Designing a minibinder against a lipocalin-like protein

The target is a lipocalin-like domain-containing protein from Sphingobacteriales.

Target sequence: MKIKMPSIKQVGILLGGFLFCSFQNQPSLKGTWEFVGGIYNGKKEGAPTEYALHRKYNITGYEAFAIEKGYKTQKYEAGNYVFKGDTCVDTETFSAQPSKITNIPIHYIYTLKNDTLTLKGTLPTGMKVEEYWRKMK

Starting binder sequence: PLASFTSKEEVLAFLEEELSRIFPDDPEMKHARLSSYAEQLNSADDDDDDRREIFSFFIILAKLAARKV

Every structure and outcome here is a computed prediction, and none has been confirmed by experiment.

1. We begin with Y37F, in the binder's second helix, and its predicted affinity roughly equals that of the starting design, our current lead. The tyrosine forms a hydrogen bond with target Q97, whereas phenylalanine, lacking the hydroxyl, makes no lasting contact. Binder M29 and A32 also let go of the target loop that carries P98 and K100, while binder K68 gains a salt bridge to target E77 and a contact with target I101. The hydrogen bond may be dispensable, or the gains may offset the losses. We keep Y37.

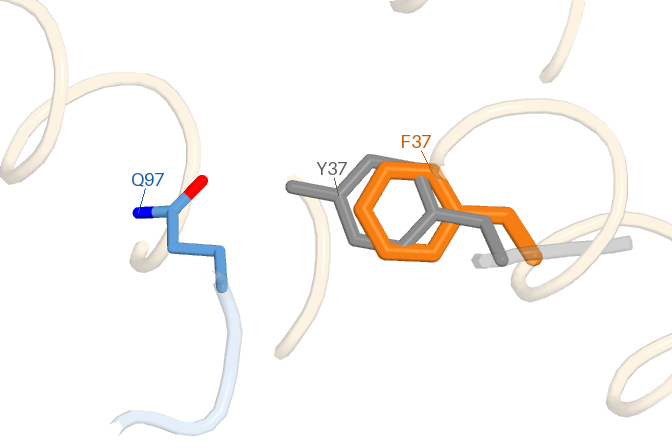
Y37F is shown near target Q97, with the old side chain in gray, the new one in orange and the target in blue. Throughout, dashed lines are the polar contacts of just the one model drawn; the text follows the consensus of the predictions, so the two can differ.

2. Next comes L61Q, in the binder's third helix, and against the target this variant is predicted to perform far worse than the current lead. The leucine rests against target A96 and Q97, with a backbone hydrogen bond to Q97 as well. With glutamine, the binder cannot be placed reliably, so we have no new contacts to inspect. A reasonable inference is that a polar amide is a poor replacement for a branched, nonpolar side chain lying against this loop. L61 stays.

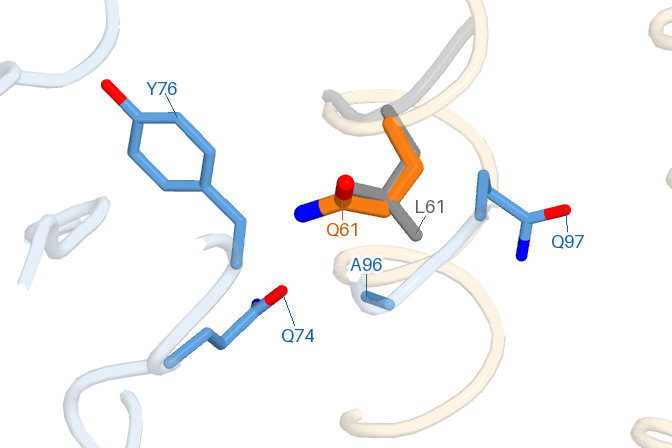
L61Q is shown with target Q74, Y76, A96 and Q97.

3. This round combines D26E/R33P/L61F, and the modelled effect on binding, judged against the current lead, is a reduction. Binder D26, in a loop, has a salt bridge to target K100 that the longer glutamate fails to keep. Binder R33, in the second helix, lies against target Q97 and P98 and hydrogen bonds to both; proline loses all of this and may also distort the helix. Binder F61 retains the leucine's partners, but the binder as a whole sits differently. We cannot assign the loss to any one substitution, and none is carried forward.

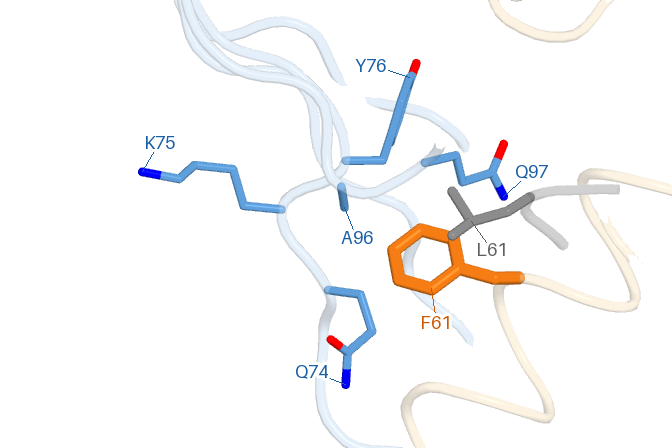
L61F is shown among target Q74, K75, Y76, A96 and Q97.

4. Now we try Y37M, which is predicted to render the binder less sticky toward the target than the current lead. Methionine still touches target Q97, though without the tyrosine's hydrogen bond, and binder M29, A32 and S36 all lose contact with target P98. Remember that phenylalanine also gives up the hydrogen bond, at no apparent cost. The aromatic ring may therefore be the useful part, perhaps because it helps position the second helix. The tyrosine remains.

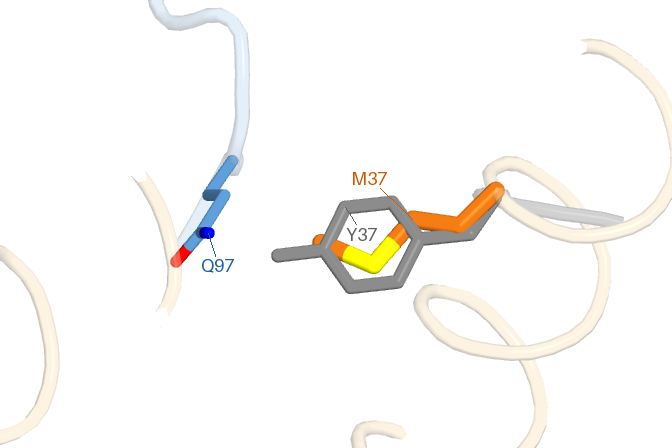
Y37M is shown beside target Q97.

5. With S36V, also in the second helix, computed binding moves neither appreciably up nor down relative to the current lead. Serine sits against target P98, and valine does the same. A proline ring offers a largely nonpolar surface, so it makes sense that a small hydrophobic side chain is tolerated here, although the added carbon brings no evident benefit. The lead is unchanged.

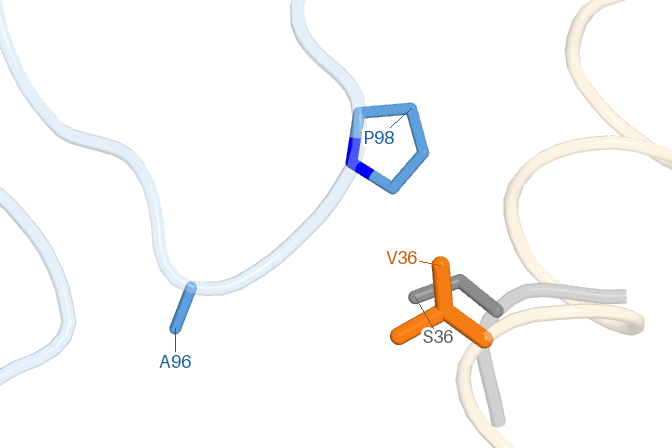
S36V is shown with target A96 and P98.

6. We return to the third helix for F57E, whose predicted affinity trails that of the current lead by a wide margin. The phenylalanine nestles among target A66, Q74, Y76 and A96, spanning strand residues and the neighboring loop. With glutamate, no trustworthy arrangement of the complex emerges. The likely difficulty is twofold: a broad nonpolar ring is removed, and a charge that prefers water is put in its place. We keep F57.

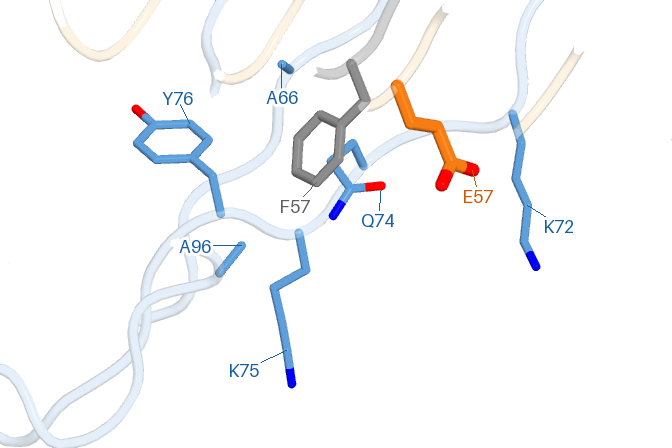
F57E is shown with target residues including A66, Q74, Y76 and A96.

7. The next substitution is S36D, and against the target this variant is expected to perform worse than the current lead. Aspartate loses the serine's contact with target P98. Binder M29 and A32 come away from that proline too, and M29 also leaves target K100. Those neighboring losses occur with Y37F without a net penalty, so they may not be the whole explanation. Since serine and valine both serve here, we can infer that a negative charge is unwelcome beside the proline ring. S36 stays.

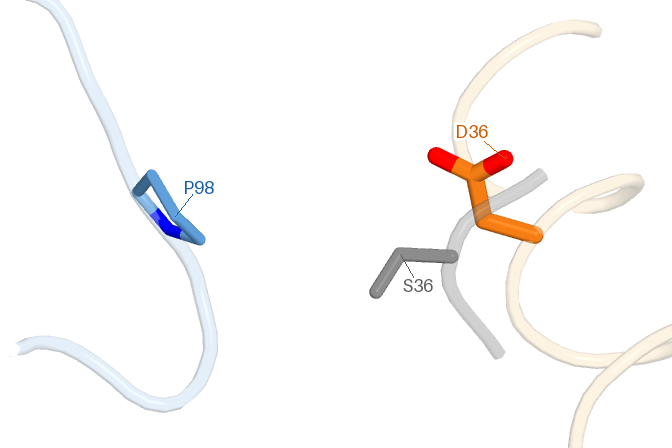
S36D is shown next to target P98.

8. Here we take L61F by itself, and its computed effect on binding, judged against the current lead, is a large reduction. Where leucine fits against target A96 and Q97, the phenylalanine variant yields no dependable bound structure. Both side chains are hydrophobic, so that property alone appears insufficient. Taken with L61Q, this suggests that the site responds to size and shape as well as polarity. We retain the leucine.

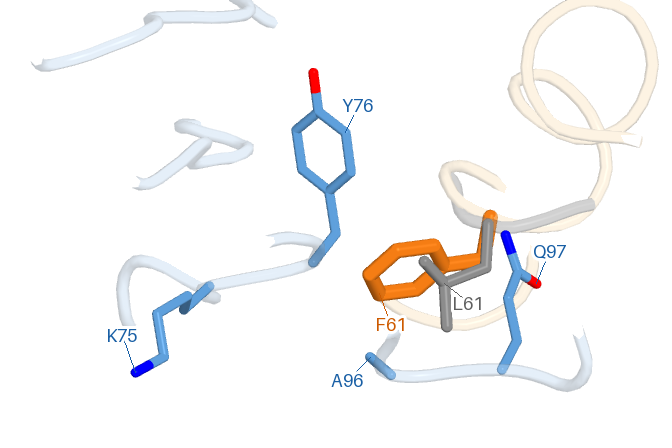
L61F is shown with target K75, Y76, A96 and Q97.

9. The combination Q40W/L61F/R67M makes the binder, as modelled, less sticky toward the target than the current lead. In the second helix, binder Q40 only grazes target A96, and tryptophan finds no consistent partner. Binder F61 keeps the leucine's contacts and adds target Y76, while binder F57 loses target A66, Y76 and A96, as though the two rings compete for room.

Farther along the third helix, methionine at binder position 67 keeps the arginine's contact with target Y40 and adds target F35, but gives up a hydrogen bond to the backbone of target G46. Binder K68 also ends up near target R55, another positive charge. As in round 3, the penalty is milder than for L61F alone, so its cost seems to depend on the accompanying substitutions. None of these is kept.

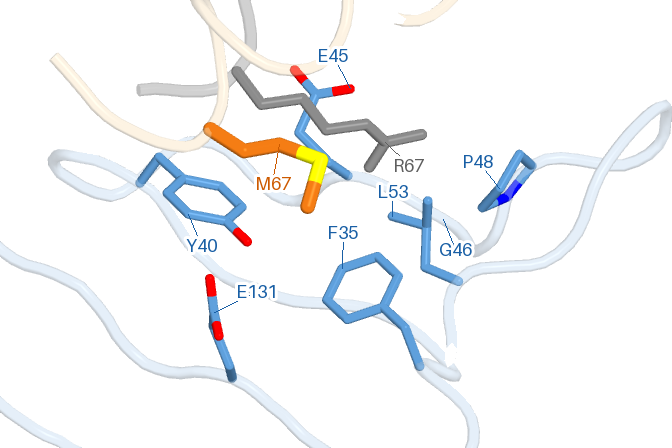
R67M is shown with target residues including F35, Y40, E45 and G46.

10. After R52E/F57M/L61H, all in the third helix, predicted binding moves sharply downward relative to the current lead. Binder R52 merely brushes target Y71 in the lead, whereas binder F57 and L61 together cover the patch around target Y76, A96 and Q97. The variant has no reliable placement on the target. Earlier single substitutions make positions 57 and 61 the natural suspects, though this round cannot separate them or tell us what R52E does alone. The lead stands.

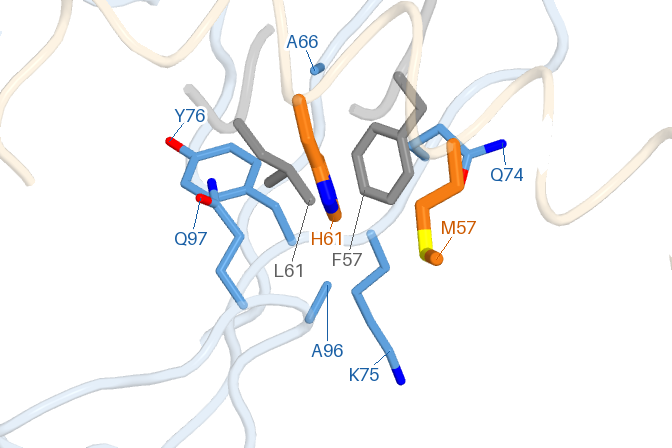
F57M/L61H is shown with target A66, Q74, K75, Y76, A96 and Q97.

11. At the binder's N-terminus we try P1A, and the computed affinity about matches that of the current lead. Proline leans on target Y71, and alanine does not hold that contact. Chain ends are often mobile, and binder E53 and S56 also touch this tyrosine in the lead, so the terminal contact probably contributes little. We continue with P1.

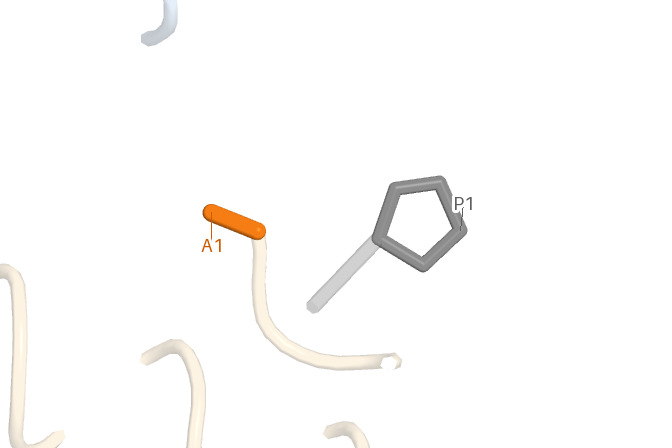
P1A is shown with the old binder laid onto the new pose and no target residue close enough to draw.

12. Next is L2V/L61R/L64H, and against the target this variant is predicted to perform far worse than the current lead. Binder L2, in the opening loop, has no persistent contact with the target. Binder L61 meets target A96 and Q97, and binder L64, a helical turn away, meets target L53 and Y76. The variant's complex is too uncertain to read. Putting a charged arginine and a polar histidine into this hydrophobic stripe plausibly spoils it, although the share due to L64H is unknown. All three leucines stay.

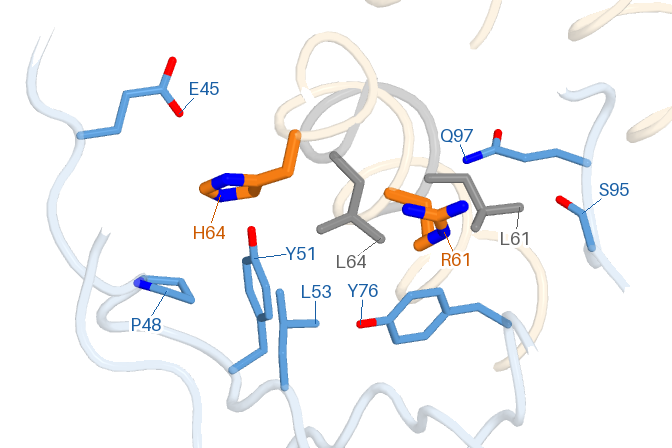
L61R/L64H is shown with target residues including Y51, L53, Y76 and Q97.

13. For R33N/F57N/L61Y, the expected effect on binding, judged against the current lead, is a steep reduction. In the lead, binder R33 and L61 both engage target Q97, and binder F57 reaches across to the target's strands. No convincing bound structure is found for the variant. Asparagine at position 57 is small and polar, and tyrosine at 61 is bulkier than leucine, so the result agrees with our earlier inferences without isolating a cause. We carry none of them forward.

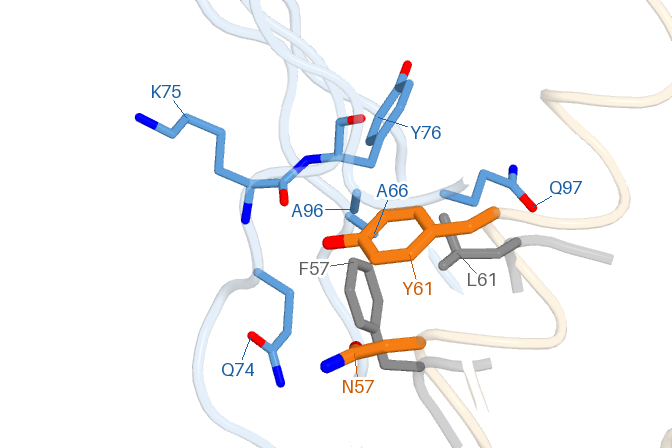
F57N/L61Y is shown with the variant laid onto the earlier design's pose, near target residues including A66, Y76, A96 and Q97.

14. Now comes R52N, which is predicted to render the binder stickier toward the target than the current lead. Arginine at this third-helix position makes only glancing contact with target Y71, and so does asparagine. The substitution removes a positive charge and shortens a flexible side chain at the edge of the interface, but the contacts do not explain the gain. The R52N variant becomes the current lead.

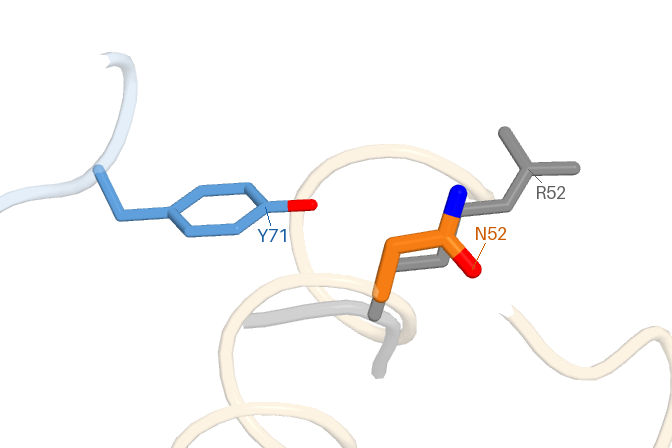
R52N is shown beside target Y71.

15. Onto that lead we add R33S, and modelled binding moves upward. Arginine lies along target Q97 and P98, hydrogen bonding to Q97 and to the backbone of P98. Serine keeps only a hydrogen bond to Q97. Notice that the design improves while giving up contacts. One possibility is that a short side chain reaches the target glutamine without the cost of immobilizing a long, charged one. The current lead now carries R33S/R52N.

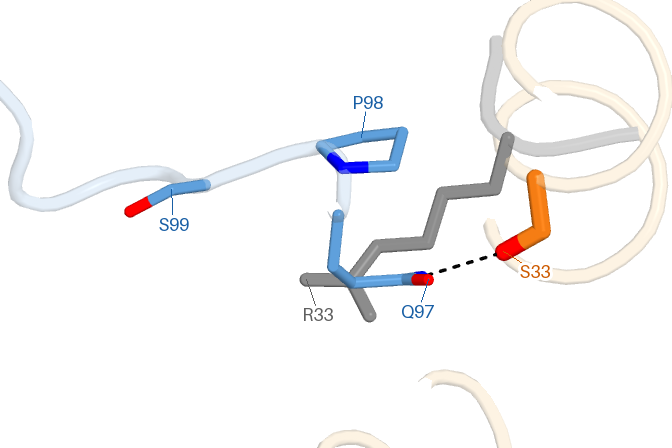
R33S is shown with target Q97, P98 and S99.

16. We then add R21E/F23Y/I59V, and the predicted affinity exceeds that of the current lead. Binder positions 21, in the first helix, and 59, in the third, make no sustained contact with the target before or after. At loop position 23, phenylalanine is likewise uninvolved, while tyrosine just skims target P98 and K100. So light a touch is a thin explanation, and changes in the binder's charge or internal packing could also contribute. We keep all three substitutions without crediting any one.

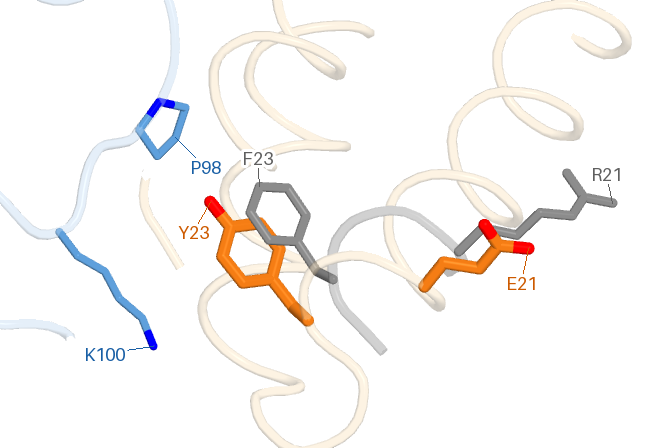
R21E/F23Y is shown with the old binder laid onto the new pose, along with target P98 and K100.

The best design overall therefore carries R21E/F23Y/R33S/R52N/I59V. It is predicted to bind far better than the starting design, and its interface is modelled with confidence.

Final binder sequence: PLASFTSKEEVLAFLEEELSEIYPDDPEMKHASLSSYAEQLNSADDDDDDRNEIFSFFVILAKLAARKV

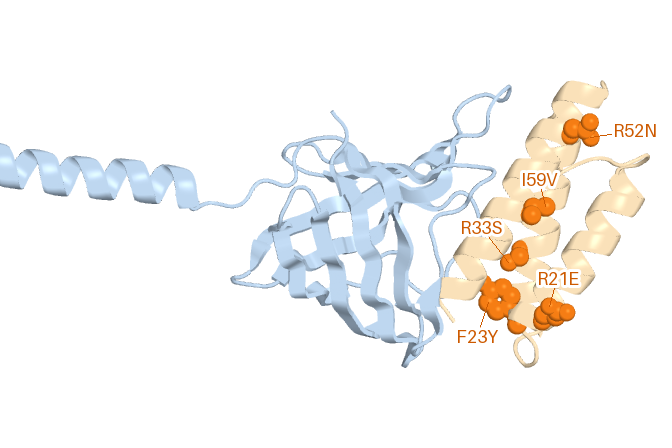
The whole final complex is shown with the target in pale blue, the binder in pale orange and the side chains that differ from the start as orange spheres.

So what does this target want from a binder? The predictions favor a hydrophobic stripe on the third helix, with binder F57 against target A66, Q74, Y76 and A96, and binder L61 against target A96 and Q97. Binder I60 and L64 extend the stripe over target Y51 and Y76, though neither is tested alone.

Polar partners surround that core in the final model. Binder E53 hydrogen bonds to the backbone of target K72, binder S56 to target E68, and binder Q40 to the backbone of target A96. Salt bridges join binder D26 to target K100, binder R67 to target E45, and binder K68 to target E77 and E92. These suggest an acidic side chain at binder position 26 and basic ones at 67 and 68, although their individual worth is untested.

Facing the target loop around Q97 and P98, where binder M29 and A32 supply nonpolar contact, the predictions favor serine over arginine at binder position 33, a small uncharged side chain at 36 and an aromatic ring at 37. Outside the core they favor asparagine over arginine at 52, and R21E/F23Y/I59V as a set. They argue against aspartate at 36 and methionine at 37, and most strongly against trading the ring at 57 for a negative charge or the leucine at 61 for a polar or bulkier side chain.